A tryptophan lying between the two cysteines of a Cys-Gly-Trp-Cys motif marked the binding site on the target, a DSBA-like thioredoxin domain-containing protein from Streptomyces. A nanobody directed at this site was mutated in steps, each compared with the best design so far, the parent sequence. All structures and changes in binding were computed, and none was checked by experiment. Residues were numbered sequentially along each chain, without an antibody numbering scheme.

Target sequence: MQRQLVTYAFDAYCGWCYGFGPTVRAFAETNADRIEVRVLSGGLFTGPRAKPVGEYPYIPQADARIGELTGAVFGEGYAKAFAEGTAVLDSADAATALAALTRQAPERALEFAGALQRAWYVDGRSLSDPATLHAVAAGQGGIDPDAVLAAYADPGTRRAAREEFREVRRLGVESFPSLLLHTPDGVRRLGGPMTTAQELTHAIGAR

Starting nanobody: QVQLQESGGGLVQPGGSLRLSCAASGTINSDYGMGWYRQAPGKERELVASIIYYGIPRYAESVEGRFTISRDNVKNTLYLQMNSLKPEDTAMYYCRDMASDSWGQGTQVTVSS

Structure prediction before any mutation:
């Protein structure tokens, strides 16, 4: 049986995506025999929106609500980084970091996305800092951190990450996180950030 | 359940301005997103502007620089300021809450001499 393509459009600096991570991983695992999940970075904080985190004063209130509703943990290091307020939220850097990791093991993209999100939302490490990427890679089994950093430095990796932003727009994604089922008739949205893995499984059809 | 009610539409000359309002009631996940959509007769409904995660605005290319989306979290109201209106902006305009996938009934905007 040919597996159906599901596109997961997200952004590493999106708190709702961080809260949704366990759900999308459970959904992908439960349905691995009939779906293939492709992870695309959407570019939430690009161009003029790539600003220091302190310029988004409503983030703490939103994160508290996300934690309450999803159980996501926002760590002590993140609280310190936000209080300092100087880390620039740059989705192009974050997307390039993910692309560098996925070049090493494309099938582990959801795992790598989660690791980058924890580096920010738990530890408060900037996803624009190559030291963050090195540490994330070193923490993954079977991943050579030096190969990841070499990939990160390759301008082709950044171009590929930015092409993901364009593809997410072409797919009509309106907000993050989004799961899109590809069918012969087009793409269909499977649910939103509060949709459960069971509901997502139902949405792709019982058979 | 989220209920949405649009207002502020009307007839305006080319180059004119209108301000649309969308009053929301019920449980809203404002952080995920709300948006303005439009549908001209015989056309597909299209996204015009949205305000998503942390209040980040996004715009269709056809309206960027002319339209401004904003939200008043105290009044639970979404706004669309439409400047430099053109005949091709003529459409029924709808408000949507993306988390609940709830739609308003729409407000007509007509740009004509």
């Amino acid at each position: 049986m040919q597996r159906q393509l599901v596109t997961y459009a997200f952004d590493a600096y999106c708190g709702w995506c961080y809260g949704f991570g366990p759900t999308v991983r459970a959904f992908a695992e439960t349905n691995a025999d009939r779906i293939e999940v492709r992870v695309l970075s959407g570019g939430l904080f690009t161009g003029p929106r790539a600003k220091p985190v302190g310029e988004y004063p409503y983030i703490p209130q939103a994160d508290a609500r996300i934690g309450e509703l999803t159980g996501a943990v926002f760590g002590e290091g993140y609280a310190k980084a936000f209080a300092e307020g100087t880390a620039v939220l740059d989705s192009a850097d974050a997307a390039t970091a993910l692309a560098a990791l996925t070049r090493q093991a494309p099938e582990r993209a959801l795992e790598f996305a989660g690791a980058l999100q924890r580096a920010w939302y738990v530890d408060g490490r900037s996803l624009s800092d190559p030291a963050t990427l090195h540490a994330v890679a070193a923490g993954q089994g079977g991943i050579d951190p030096d190969a990841v950093l070499a990939a990160y430095a390759d301008p082709g990796t950044r171009r590929a990450a930015r092409e993901e932003f364009r593809e997410v727009r072409r797919l009509g994604v309106e907000s993050f996180p989004s799961l899109l089922l590809h069918t012969p008739d087009g793409v269909r949205r499977l649910g939103g950030p509060m949709t459960t893995a069971q509901e997502l499984t139902h949405a792709i059809g019982a058979r | 359940q989220v209920q949405l009610q649009e207002s502020g539409g009307g007839l305006v000359q080319p180059g004119g301005s209108l301000r649309l309002s969308c009053a929301a009631s019920g449980t809203i996940n404002s952080d995920y997103g709300m948006g303005w959509y439009r549908q001209a007769p015989g056309k597909e409904r299209e996204l015009v502007a949205s305000i998503i995660y942390y209040g980040i605005p996004r715009y269709a290319e056809s309206v960027e620089g002319r339209f401004t989306i904003s939200r008043d979290n105290v009044k639970n109201t979404l706004y669309l300021q439409m400047n430099s209106l053109k005949p091709e902006d003529t459409a029924m305009y709808y408000c949507r809450d993306m988390a609940s996938d709830s739609w308003g009934q729409g407000t007509q905007v007509t740009v004509s001499s």

In the first step, the predicted affinity conferred by D31T+Y32L+R96K fell far below that of the parent sequence, and no reliable complex emerged. In CDR1, D31 had formed a salt bridge with target R65, while Y32 had packed against the target's S175–P177 loop and P193 and hydrogen-bonded to the P177 backbone. R96 in CDR3 had paired with target E174. Threonine removed a charge and leucine a ring and hydroxyl, but their effects could not be separated.

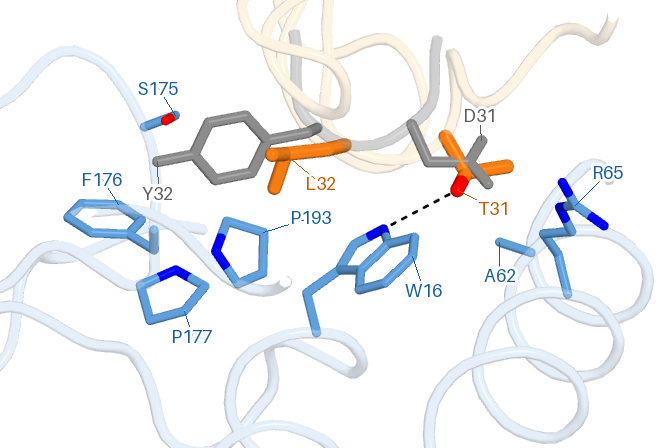
Y32L and D31T near target W16, R65, F176 and P177, with old side chains in gray, new ones in orange and target residues in blue. Throughout, dashed lines are the polar contacts of just the one model drawn; a bond that most other predictions lack is treated as absent in the text.

S50A+Y53P+Y54F, placed in CDR2, shifted predicted binding very unfavorably and left no dependable pose. S50 had made no lasting contact, but Y53 had covered target C14, G15, W16 and L44 and hydrogen-bonded to the G15 backbone, and Y54 had bonded to target D63. Neither replacement side chain could form those bonds, which may have contributed.

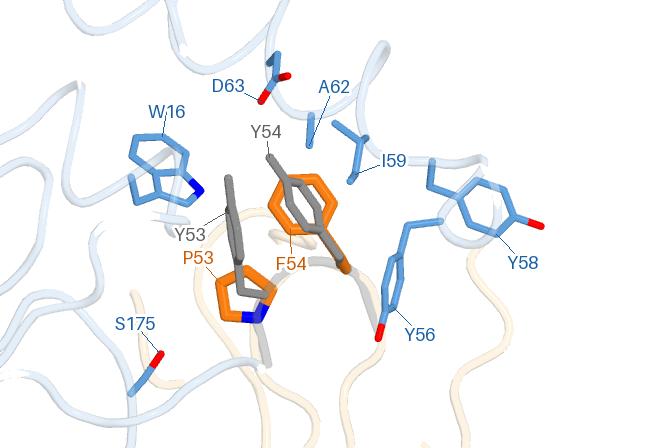
Y54F and Y53P, overlaid on the parent pose, near target W16, I59, A62 and D63.

I52K in CDR2 strongly disfavored binding in the prediction, and the nanobody could not be placed with confidence. The isoleucine had rested on target L44, so the likely cost was a charge introduced at a hydrophobic contact.

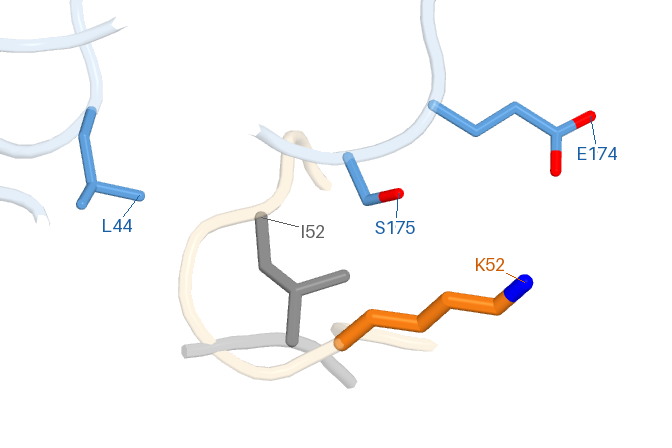
I52K near target L44, E174 and S175.

Predicted binding after Y32K+R58M+R96P was much worse than that of the parent sequence, with no credible pose. Methionine removed a CDR2 charge close to target R49 and R169, in principle a relief. However, the ring of Y32 and the R96 salt bridge to target E174 were given up with it, and proline may have strained the backbone.

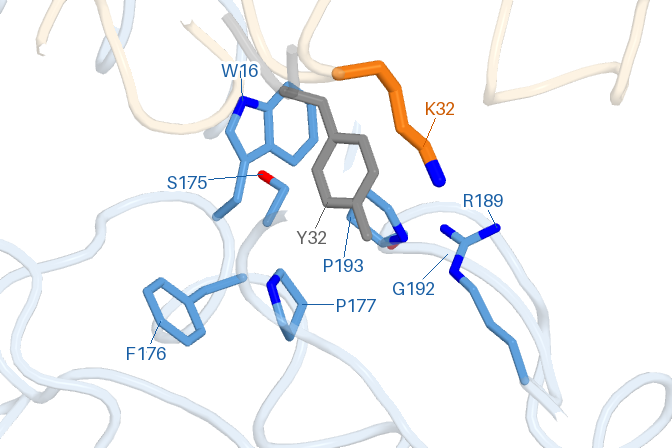
Y32K, overlaid on the parent pose, near target S175, F176, P177 and P193.

The affinity expected from I52K+Y53I+Y54S trailed the parent's by a wide margin, and the binding mode was unresolved. I52K had been damaging alone, so nothing could be concluded about losing the rings of Y53, beside target W16, and Y54, against target F45, I59 and A62.

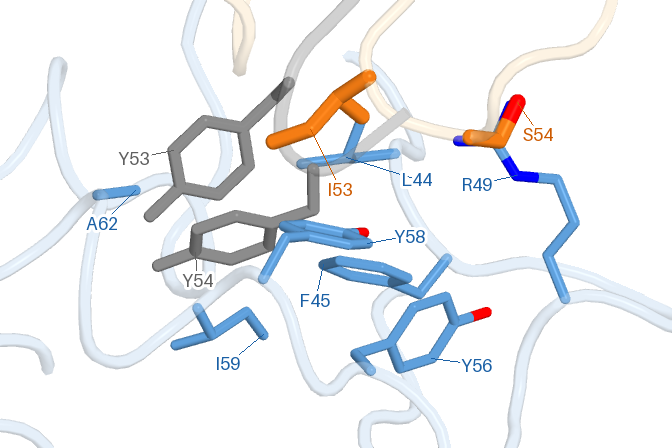
Y53I and Y54S near target L44, F45, I59 and A62.

Introducing Y32M+Y53M+I56N moved modelled binding sharply downward, again without a trustworthy complex. Flexible methionines replaced two tyrosines that had bonded to the target backbone, and a polar amide replaced the CDR2 isoleucine lying against target L44, F45 and R49. Any of these could have been responsible, and the starting design remained the parent.

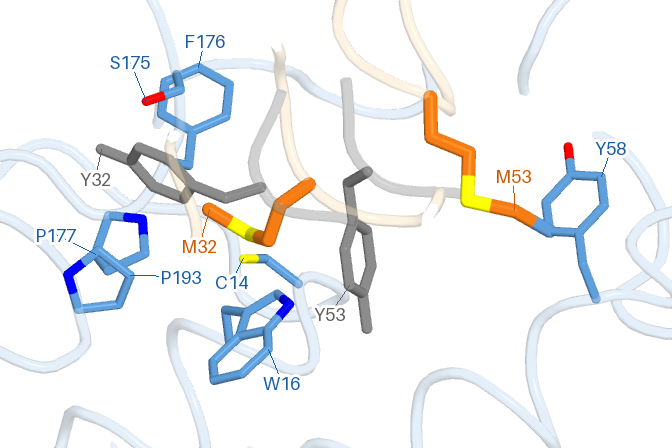
Y32M and Y53M near target C14, W16, F176 and P177.

Y54L favored predicted binding and was carried forward. Leucine gave up the hydrogen bond to target D63 and the contact with A62, but kept F45 and I59 and reached target Y56 and Y58. Nanobody Y53 also gained target F45, and nanobody R58 was no longer close to the like-charged R49. Packing among aromatic residues apparently made up for the lost polar bond.

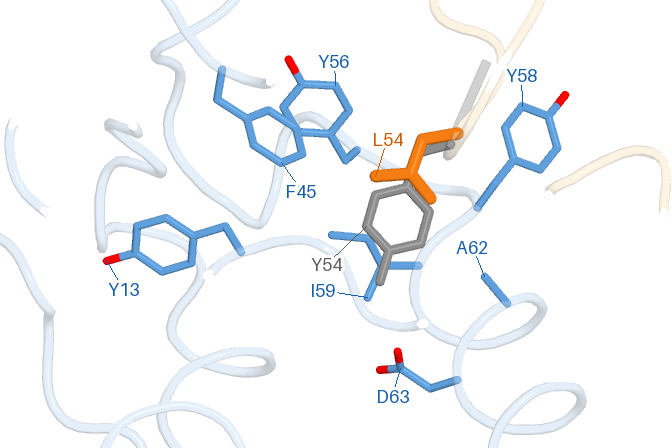
Y54L among target F45, Y56, Y58, I59 and D63.

Computed binding after Y53M was worse than that of the new parent sequence. Methionine kept target C14 and L44 but left G15, W16 and F45 for S175 and F176, bonding to S175 through its own backbone. The pose shifted, and nanobody I56 lost target L44. The position seemed to prefer a side chain able to donate a hydrogen bond to the target backbone.

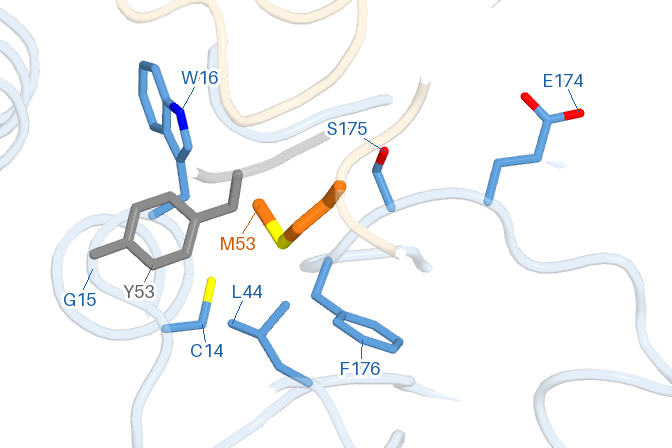
Y53M near target C14, W16, L44, S175 and F176.

The predicted affinity with Y53E+L54W+I56E lay far below the parent's, and no convincing pose was found. Two carboxylates replaced residues that had both packed on target L44 and F45, while a bulky indole replaced the leucine between them. Burying charge was a plausible cause, although crowding could not be excluded.

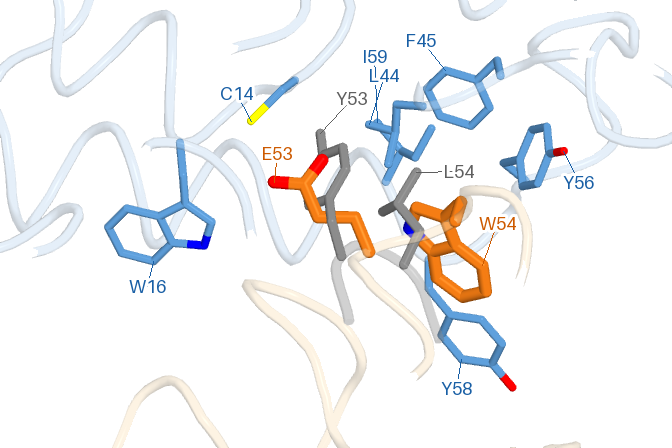
Y53E and L54W near target W16, L44, F45 and I59.

Y53H+L54Y+I56L shifted predicted binding favorably and produced the next parent sequence. Histidine retained target W16 and L44 and hydrogen-bonded to S175 and the F176 backbone. The restored Y54 packed on target F45, I59 and A62 and took over the bond to the G15 backbone from position 53. L56 kept target L44 and R49 while exchanging F45 for Y56, and the backbones of nanobody I28 and P57 gained bonds to target R65 and R49, respectively. The richer hydrogen bonding may explain the gain, though no single mutation could be credited.

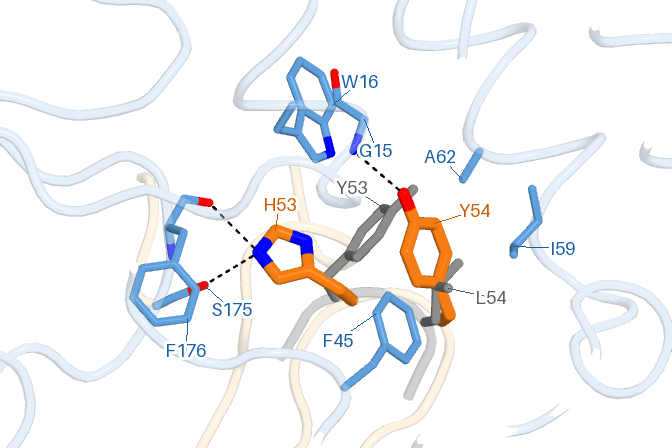
Y53H and L54Y near target G15, W16, F45, S175 and F176.

Y32I heavily disfavored modelled binding. The tyrosine had lain along target S175–P177, with hydrogen bonds to S175, P177 and S178, whereas isoleucine touched only W16 and P193. Nanobody H53 also lost its bond to target S175, and new contacts such as a salt bridge from D31 to target R65 did not compensate. A short aliphatic group evidently could not supply the ring's reach or its hydroxyl.

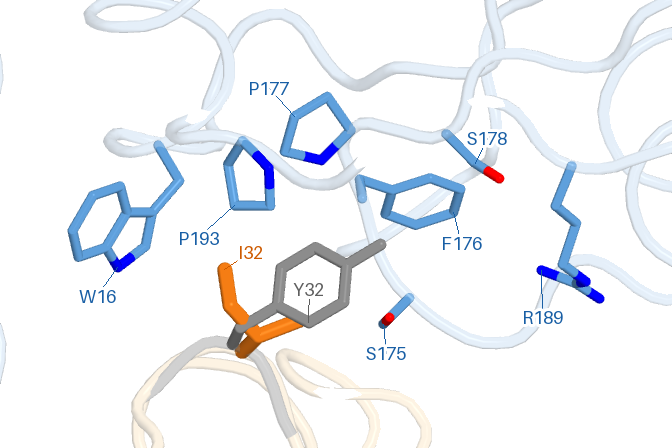
Y32I near target W16, F176, P177, S178 and P193.

After N29W+Y32I+Y54S, predicted binding was far poorer than the parent's, with no reliable placement. Y32I alone had been costly, and serine further removed the ring lying against target F45 and I59. The effect of enlarging N29, a CDR1 residue touching target W16, was therefore obscured.

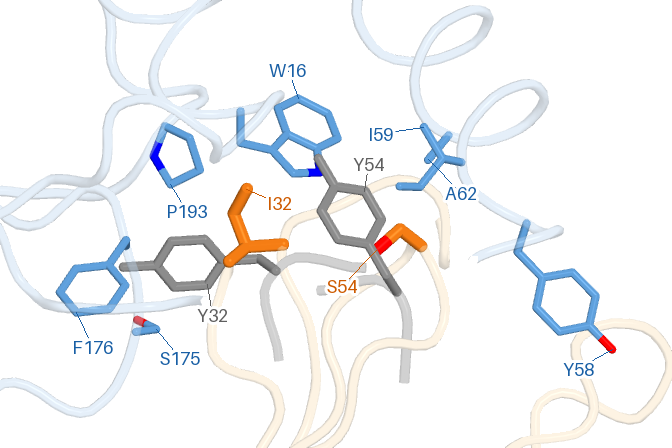
Y32I and Y54S near target W16, I59, A62 and F176.

The affinity computed for L56Y+R96S+D101N fell well short of the parent's, and the pose was uncertain. Tyrosine added bulk where leucine had met target L44, R49 and Y56, serine removed the salt bridge to target E174, and D101 in CDR3 had only grazed target R189. The first two changes were the likelier causes.

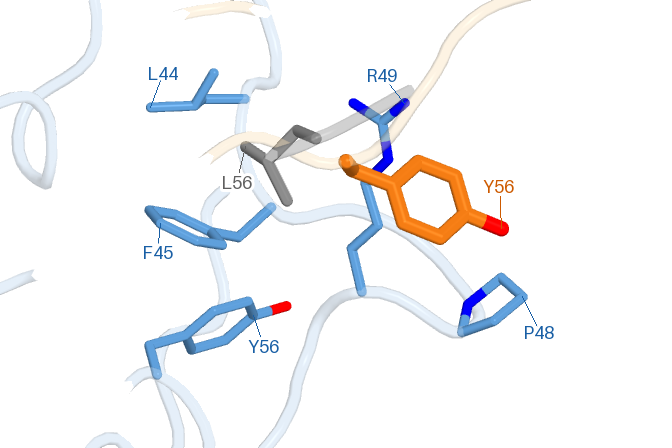
L56Y, overlaid on the parent pose, near target L44, F45, R49 and Y56.

N29I left predicted binding about where it was and was not retained. Asparagine had touched target W16, while isoleucine made no persistent contact, suggesting that the original contact contributed little.

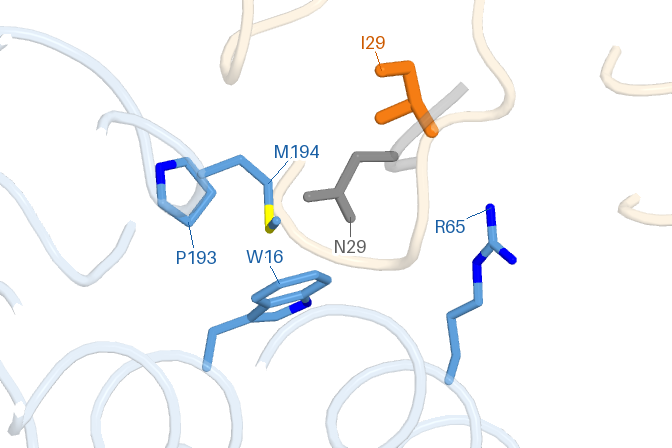
N29I near target W16, R65 and M194.

N29Y+H53N+M98F favored binding in the model and became the parent sequence. Y29 extended beyond target W16 to L69 and M194. The smaller N53 gave up W16 and the bond to S175, but kept the bond to the F176 backbone and packed on target L44, S175 and F176. In CDR3, F98 added target S175 while preserving the E174 contact and a backbone bond to R189. Nanobody D31 and Y32 gained contacts with W16, although framework Y37 lost E174 and I28 lost R65. Broader coverage around the tryptophan may have helped, but the contributions were not isolated.

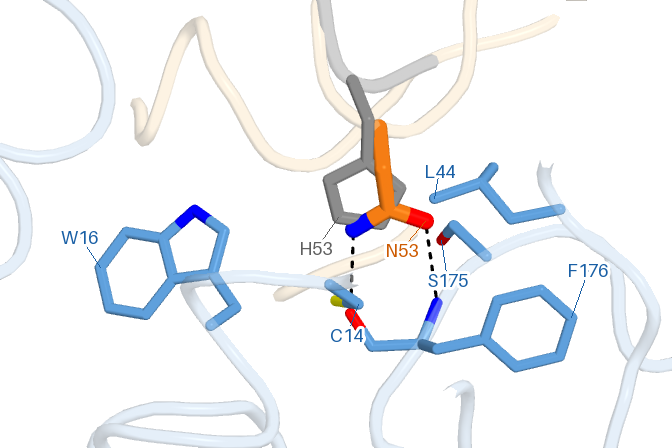
H53N near target C14, W16, L44, S175 and F176.

Predicted binding after L56D was much worse than that of the parent sequence. Aspartate formed a salt bridge with target R49 but abandoned the leucine's packing on L44 and F45. The pose shifted, and nanobody I52 lost target L44, D31 its bond to W16, and Y32 its bond to S178. The ion pair appeared a poor exchange for hydrophobic contact.

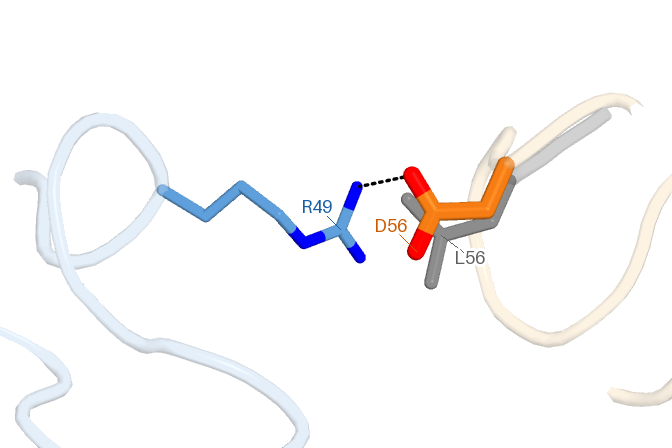
L56D beside target R49, with the parent overlaid on the new pose.

The best design overall was thus the product of N29Y+H53N+M98F, differing from the start by N29Y+Y53N+I56L+M98F. Its interface was modelled with confidence, and its predicted binding was far better than that of the starting nanobody.

Final nanobody: QVQLQESGGGLVQPGGSLRLSCAASGTIYSDYGMGWYRQAPGKERELVASIINYGLPRYAESVEGRFTISRDNVKNTLYLQMNSLKPEDTAMYYCRDFASDSWGQGTQVTVSS

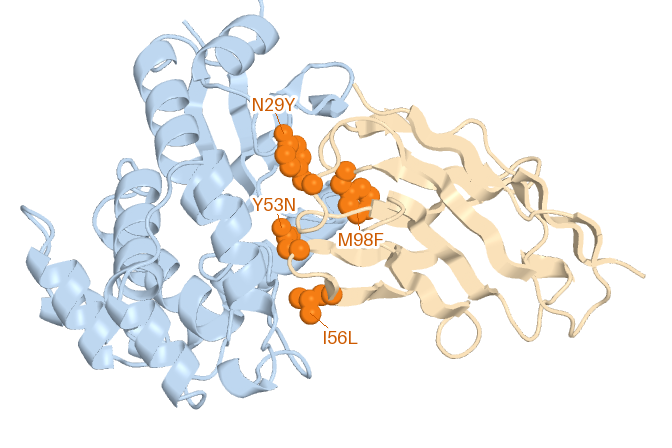
The final complex, with the target in pale blue, the nanobody in pale orange and side chains differing from the start as orange spheres.

Taken together, the predictions favored tyrosine at nanobody position 32, packed on target F176, P177 and P193 and hydrogen-bonded to the P177 backbone. They favored aliphatic residues at 52 and 56, against target L44 and F45, and a hydrogen-bond donor at 53, with asparagine or histidine reaching the F176 backbone. Position 54 suited a substantial hydrophobic group against target F45 and I59: leucine did better beside Y53, while tyrosine served in the best design, bonding to target G15, D63 and Y121. Aromatic residues at 29 and 98 and the pairing of D31 with target R65 belonged to that design, but were not tested alone. The changes to avoid were loss of the tyrosine at 32, methionine at 53, and charge at 52 or 56, even where a salt bridge was available.